A phenylalanine on one strand of the target, a stress-response A/B barrel domain-containing protein, marked the site studied here. It lay between a helix carrying lysines and a stretch of strand whose backbone was open to hydrogen bonding. The binder was a helical miniprotein of 74 residues. All structures and effects on binding described here were computed, and none was measured.

Target sequence: MADRVHRVTMFKLPNPAAQQKLIDAYKTVDATNQKDGKPYILSLAVGVAEEDPRAQGYTVVCKTEFASMDDLKYYDESCAAHKNLKATAKELGVEGIMTVFFKPQLLGSSA

Starting binder sequence: NGFMTFDEVFYEMAIFRDDFARNSPEKYVELRRIENELIEVRRRSKAAGDGSEESKAADEERKRLTSEFLVLKL

Computed backbone of the complex, before any changes:
């Protein structure tokens, strides 16, 4: 758990119908991701950003978790499921993307 | 506030150019292709003048190329 790599991508995507198409594409990533024939994305959460002026136009957020930096690089460069999502995203009118990844220094308690 | 202007896209592309060249050769090749196409689209846009059909076509091409660039960040 503490040694997972977390990845967050935020999208500026103002059209609500396009937001749903992107979320559906992420559902396909969750269902079909594989590395050497096995699912390798340990967690995937995607959703529409709630209304808040601090969101600064970001409207969809996806958070993924990987077992290692090698798995994250595979997601970035080789994963067929992710390549299909990228092809979809090109068509949706995305106006901005921000991606960060990190190894948590704390996994705090949950409610 | 909507799609990036030519200047905004070129500025963001410049931020990533050196990193892609060092660490992701496939992304670097794609970035340079997009950059070269945007330079030509901008030239055509300036030549056409504001409000023309050619200017509107250039705006659509700019948006398409911008989406291709943004996906390199995905």
């Amino acid at each position: 758990m503490a040694d997972r790599v977390h990845r967050v991508t935020m999208f500026k995507l103002p059209n609500p119908a396009a937001q749903q198409k992107l979320i559906d594409a992420y559902k396909t990533v969750d269902a079909t991701n594989q590395k050497d024939g096995k699912p390798y994305i340990l967690s995937l959460a995607v959703g529409v950003a709630e209304e808040d002026p601090r969101a600064q136009g970001y409207t969809v957020v996806c958070k993924t978790e990987f077992a290692s930096m090698d798995d994250l690089k595979y997601y970035d460069e080789s994963c067929a499921a992710h390549k299909n999502l990228k092809a979809t995203a090109k068509e949706l009118g995305v106006e901005g993307i921000m991606t960060v990844f990190f190894k948590p220094q704390l996994l705090g308690s949950s409610a | 506030n909507g799609f990036m202007t030519f200047d905004e896209v070129f500025y963001e592309m410049a931020i990533f150019r050196d990193d892609f060249a060092r660490n992701s050769p496939e992304k670097y090749v794609e970035l340079r292709r997009i950059e070269n196409e945007l330079i030509e689209v901008r030239r055509r846009s300036k030549a056409a003048g504001d409000g023309s059909e050619e200017s509107k076509a250039a705006d659509e091409e700019r948006k398409r190329l911008t989406s291709e660039f943004l996906v390199l960040k995905l």

In the starting model, the binder's last residue, Leu74, rested against that phenylalanine, target Phe11, along with Thr9, Leu85 and Lys86, while its backbone hydrogen-bonded to Arg7. On the binder's third helix, Val71 faced target Lys86, Ala89 and Lys90, Leu70 covered Glu95, Gly96 and Ile97, and Lys73 reached Ile97 and Thr99. Binder Phe3, in the N-terminal loop, lay on target Gly93 and Glu95. This was the first working design. Substitutions below are always in the binder.

The first variant combined Phe16 to His, Lys56 to Arg and Glu68 to Gln, and predicted affinity fell. Only Gln68 reached the target, grazing Lys90. Binder Ser67 gained a hydrogen bond to the backbone of target Val94, while Leu74 left Thr9. Removing a negative charge near a target lysine may have hurt, but these small shifts did not establish a cause.

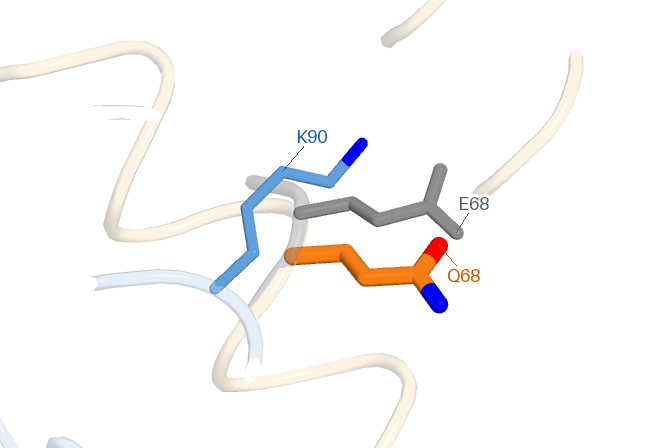
Glu68 to Gln beside target Lys90, with the old side chain gray, the new one orange and target residues blue. Only one of the repeated predictions is pictured each time, with dashes for its possible hydrogen bonds; the text goes by what most predictions agree on, which may be fewer bonds.

Gly2 to Arg with Phe3 to Lys was predicted to weaken binding. Lys3 formed a salt bridge with target Glu95 but gave up the ring's contact with Gly93, and Arg2 found no lasting partner. At the other end, binder Lys73 lost its packing on Ile97 and its backbone bond to Thr99. An exposed ion pair, competing with water, was apparently poor compensation.

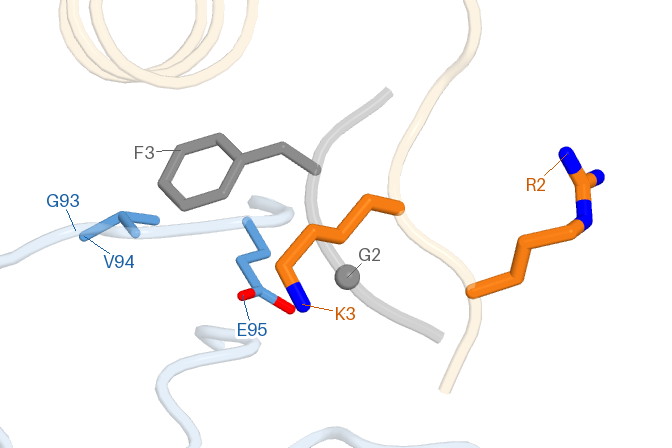
Phe3 to Lys and Gly2 to Arg, with target Gly93, Val94 and Glu95.

With Phe3 to Arg and Leu74 to Tyr, computed binding went down sharply. Arg3 also paired with target Glu95 and left Gly93. Tyr74 hydrogen-bonded to target Tyr26 and His82 and reached Ile97, but lost Leu85, and Lys73 again lost its Ile97 packing and Thr99 bond. The larger ring may have unseated the binder's end despite its new polar contacts.

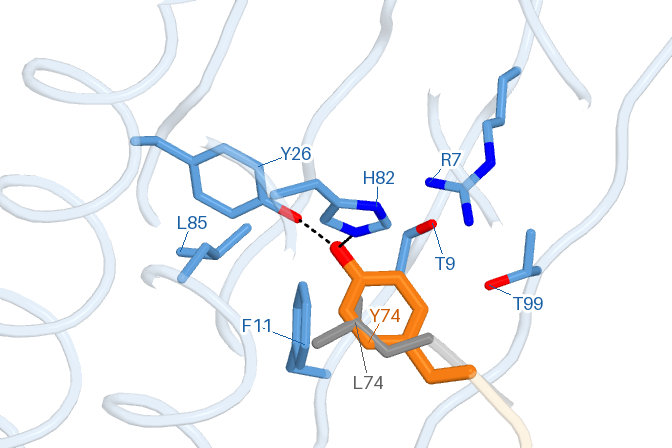
Leu74 to Tyr among target Phe11, Tyr26, His82 and Leu85.

Glu53 to Asp, Glu54 to Ala and Leu70 to Ala were together predicted to be beneficial. Positions 53 and 54 stayed clear of the target. Ala70 let go of Glu95 but still covered Gly96 and Ile97, and a short side chain plausibly let the helix settle against that strand. The Ser67 bond to target Val94 appeared too, though it had also formed in the weaker variants. This became the working design, with all three substitutions.

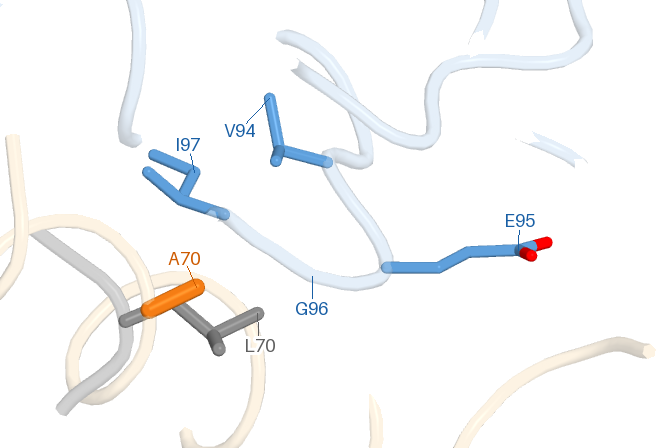
Leu70 to Ala over target Val94, Glu95, Gly96 and Ile97.

Next came Ala70 to Ile, Val71 to Glu and Leu74 to Gln, a variant expected to be a much weaker binder. It could not be placed reliably on the target, so its contacts were unknown. It restored bulk at 70 and made two nonpolar contact residues polar, including the one against target Phe11; any of these could have been responsible.

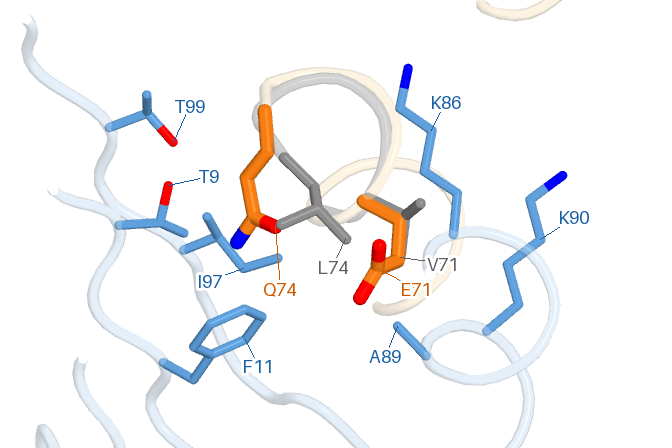
Leu74 to Gln and Val71 to Glu, overlaid on the earlier pose near target Phe11, Lys86 and Lys90.

Gly2 to Leu, Ala21 to Arg and Lys73 to Leu lowered predicted affinity. Leu73 kept the packing on target Ile97 and the backbone bond to Thr99, but could not make lysine's hydrogen bond to the Ile97 backbone. Arg21 was away from the interface. Leu2 lost the backbone bond that Gly2 had been making to Glu95, and Phe3 slipped off Gly93, suggesting that the loop had relied on glycine's flexibility.

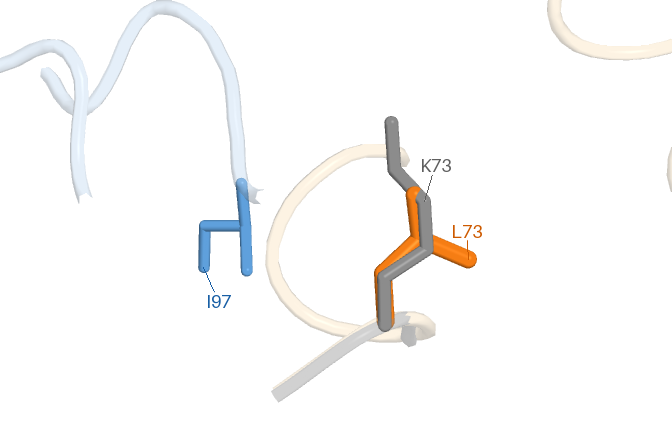
Lys73 to Leu next to target Ile97.

Glu61 to Asp with Lys73 to Phe was predicted to strengthen binding. Position 61 touched nothing on the target. Phe73 kept the Ile97 packing and Thr99 backbone bond, and binder Glu30 gained a salt bridge with target Lys90. Lysine's hydrogen bond was thus dispensable, perhaps because a broad nonpolar ring covered the isoleucine well. Both substitutions entered the working design.

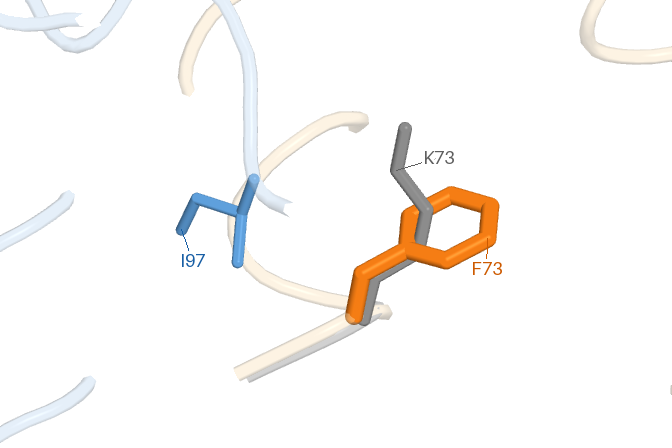
Lys73 to Phe next to target Ile97.

Ala70 to Asp, Phe73 to Tyr and Leu74 to Arg were predicted to be strongly deleterious, and no dependable complex emerged. Ala70 had faced target Gly96 and Ile97, and Leu74 had faced Phe11 and Leu85. Burying charges on those surfaces would cost their hydration, a likely but unisolated explanation.

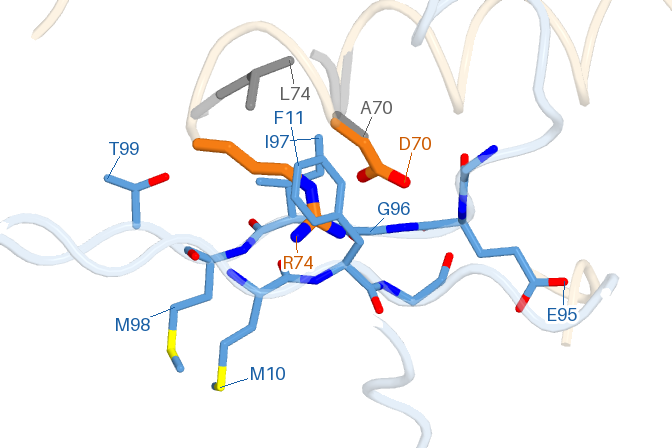
Leu74 to Arg and Ala70 to Asp, overlaid on the earlier pose near target Phe11, Gly96 and Ile97.

Computed binding went down with Tyr11 to Arg, Ala21 to Arg and Glu68 to Gln. Neither arginine contacted the target, and Gln68 lay against Lys90 as the glutamate had, so the contacts did not explain the loss. Glutamine here had now accompanied two declines, consistent with a useful negative charge, although changes to the binder's first helix could also have mattered.

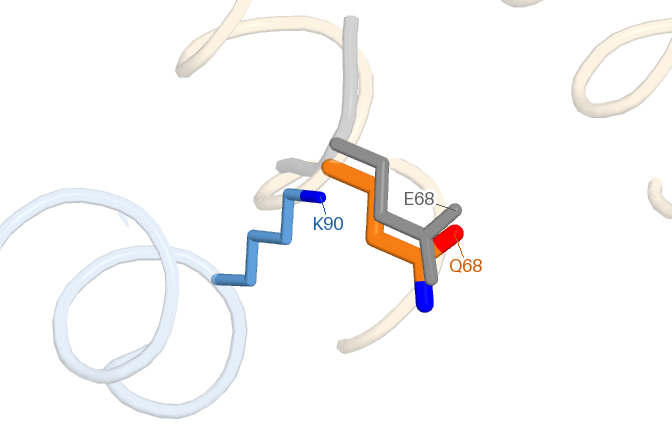
Glu68 to Gln against target Lys90.

A variant carrying Asn1 to Gly, Phe73 to Tyr and Leu74 to Met was expected to bind far more weakly. Position 1 only brushed target Glu95 either way. Tyr73 kept the Thr99 backbone bond but came off Ile97, and the Glu30 salt bridge disappeared. Met74 retained leucine's partners and added Ala89 and Ile97, yet a flexible chain may fill this hollow less snugly than a branched one.

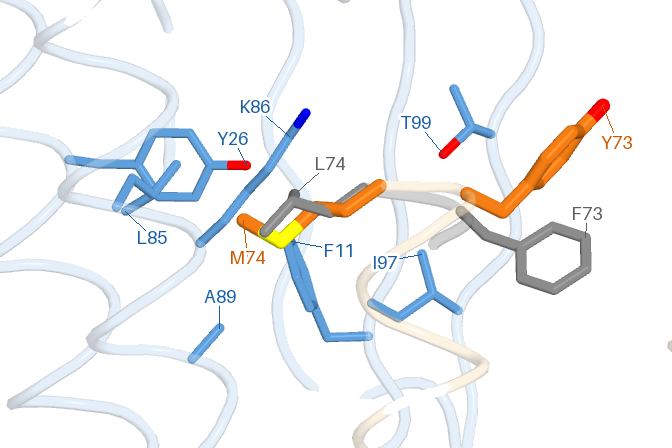
Leu74 to Met and Phe73 to Tyr, with target Phe11, Leu85, Ala89 and Ile97.

Phe3 to Asp, Glu30 to Leu and Leu74 to Tyr sent predicted affinity steeply down. The binder's position was too uncertain to read contacts from. The substitutions put an acid where the ring had touched target Glu95, removed the charge paired with Lys90 and again enlarged residue 74, all plausible liabilities.

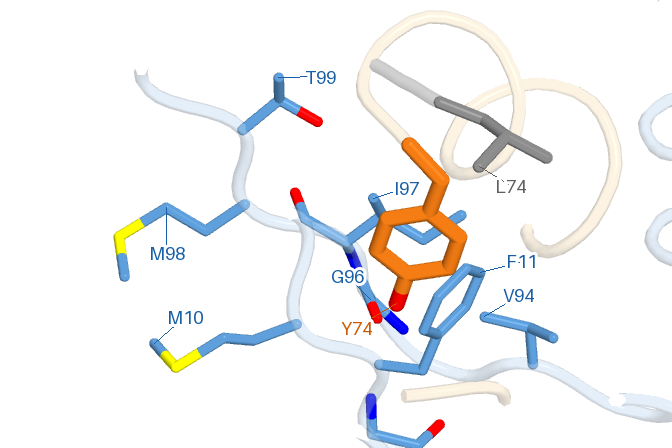
Leu74 to Tyr, overlaid on the earlier pose near target Phe11, Ile97 and Thr99.

Phe3 to Ser, Glu26 to Asp and Phe73 to Ile were predicted to weaken binding greatly. Ser3 made a backbone bond to target Glu95 in place of the ring's packing, and Asp26 lost a marginal contact with Glu77. Ile73 only skimmed Ile97 and Thr99, without the backbone bond, while Leu74 shifted from Leu85 to Ile97 and the Glu30 bridge broke. Removing both rings probably loosened both ends of the interface.

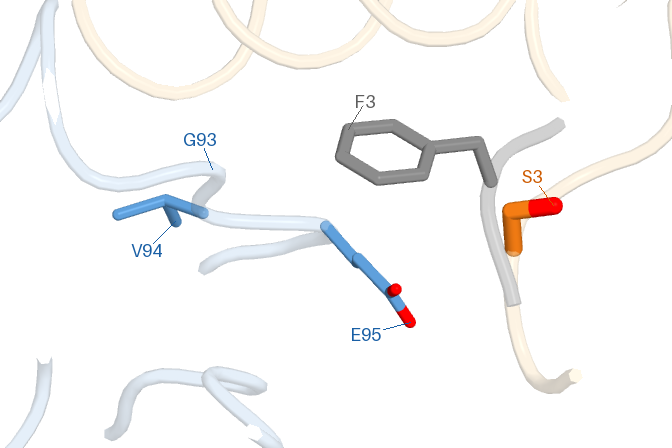
Phe3 to Ser beside target Gly93, Val94 and Glu95.

Phe16 to His with Glu35 to Asp was predicted to be neutral. Neither position contacted the target. Binder Phe3 and Met4 gained backbone bonds to target Glu95, while the Gly93 contact and the Glu30 bridge were lost, changes that may have offset each other. The working design stayed as it was.

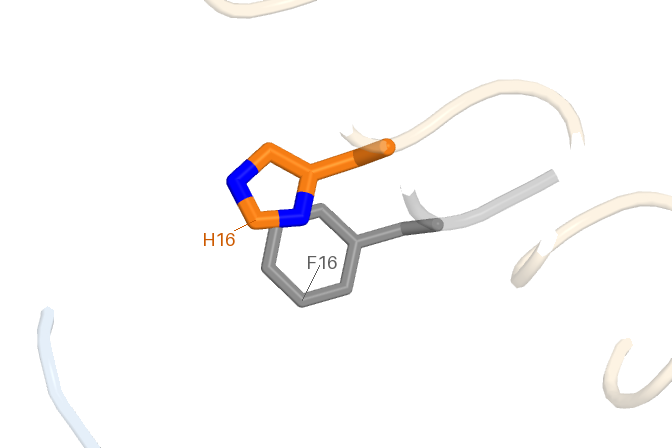
Phe16 to His, with no target residue near enough to draw.

Asn1 to Tyr, Glu26 to Arg and Ser67 to Trp made for a much weaker predicted binder, with no trustworthy docked arrangement. Positions 1 and 26 had been peripheral, but Ser67 had hydrogen-bonded to the backbone of target Val94. Tryptophan was probably too large for so close an approach.

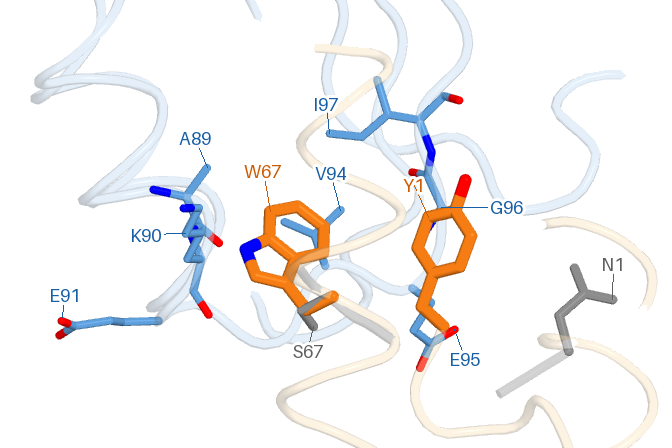
Ser67 to Trp and Asn1 to Tyr, overlaid on the earlier pose near target Lys90, Val94 and Glu95.

Predicted affinity fell with Gly2 to Asp and Phe3 to Tyr. Tyr3 exchanged target Gly93 for Pro14 while keeping Glu95, which binder Met4 and Thr66 now also contacted. Asp2 touched Pro14 but lost glycine's backbone bond, and the Glu30 bridge was absent. An acid near Glu95, or a stiffer loop, may have outweighed the added packing.

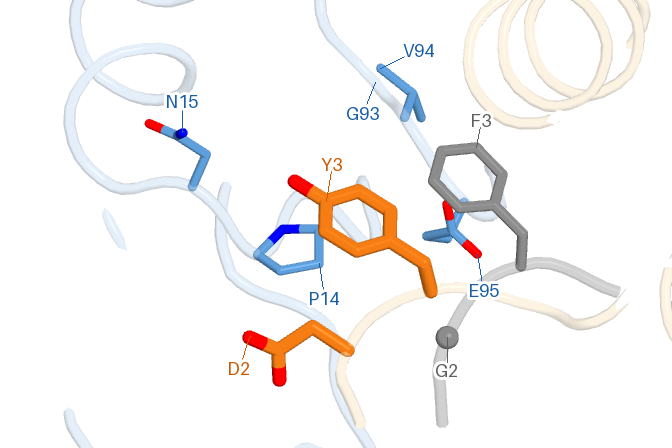
Phe3 to Tyr and Gly2 to Asp, with target Pro14, Gly93 and Glu95.

Gly2 to His, Val71 to Leu and Leu74 to Met drove computed binding far down. His2 preserved the bond to target Glu95. Leu71 lost Lys86, Met74 again spread onto Ala89 and Ile97, and Ala70 came off Ile97 as the Glu30 bridge opened. The longer side chains may have pushed the helix away from the strand.

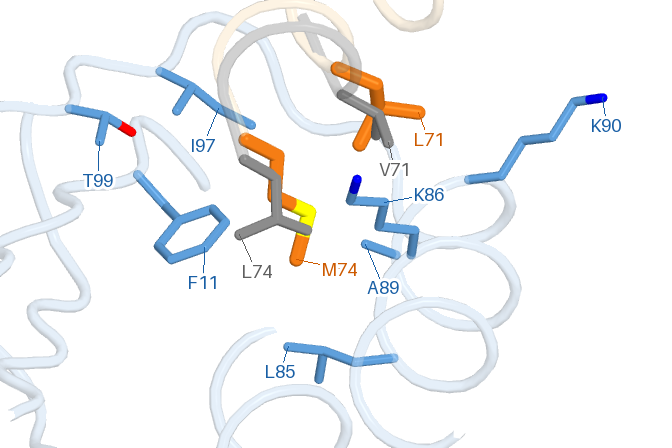
Leu74 to Met and Val71 to Leu, with target Phe11, Lys86, Ala89 and Ile97.

With Phe3 to Tyr, Ile15 to Arg and Phe16 to His, predicted affinity rose, and the variant became the working design. Positions 15 and 16 made no target contact. Tyr3 again lay on target Pro14 and Glu95, Met4 and Thr66 engaged Glu95, and Ser67 gained a bond to the Ala89 backbone, although the Glu30 bridge was lost. Tyrosine's different showing with Gly2 retained suggested that Asp2 had been the earlier liability, but the first-helix substitutions may have contributed.

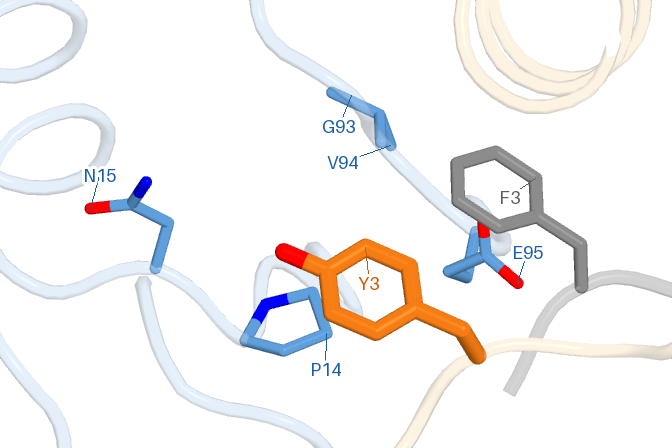
Phe3 to Tyr, with target Pro14, Gly93 and Glu95.

That variant was the best overall, with a confidently modelled interface and much stronger predicted binding than the start. It carried Tyr3, Arg15, His16, Asp53, Ala54, Asp61, Ala70 and Phe73.

Final binder sequence: NGYMTFDEVFYEMARHRDDFARNSPEKYVELRRIENELIEVRRRSKAAGDGSDASKAADEDRKRLTSEFAVLFL

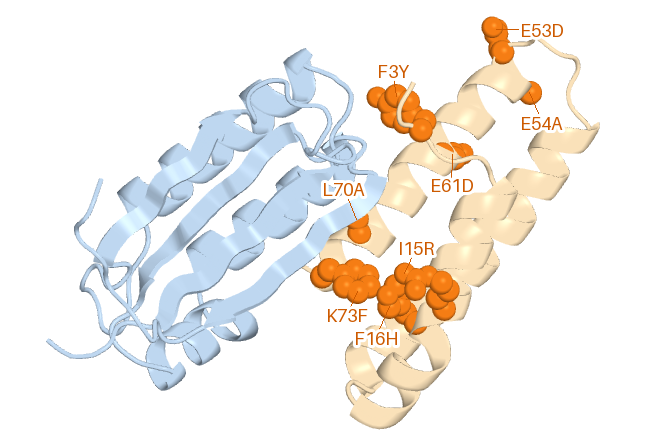
The final complex, with the target pale blue, the binder pale orange and side chains that differ from the start as orange spheres.

The predictions favored a close, mostly nonpolar fit by the binder's C-terminal end, supported by backbone hydrogen bonds. They favored leucine at 74, against target Phe11, Leu85, Lys86 and Ile97; every variant with an aromatic, polar, charged or methionine replacement fared far worse. They also favored valine at 71 against the target helix, alanine at 70 over Val94, Gly96 and Ile97, and phenylalanine at 73 on Ile97, its backbone bonded to Thr99. A small serine suited 67, bonding to the target backbone from Ala89 to Val94, with glutamate at 68 beside Lys90. At the N terminus, the preference was for glycine at 2 and an aromatic ring at 3, lying on Pro14 and Glu95, with Met4 and Thr66 also meeting Glu95.

The predictions argued against bulk at 67, 70 and 71, charge on the nonpolar patch, and trading the ring at 3 for a salt bridge. Since substitutions were always combined, these preferences remain inferences.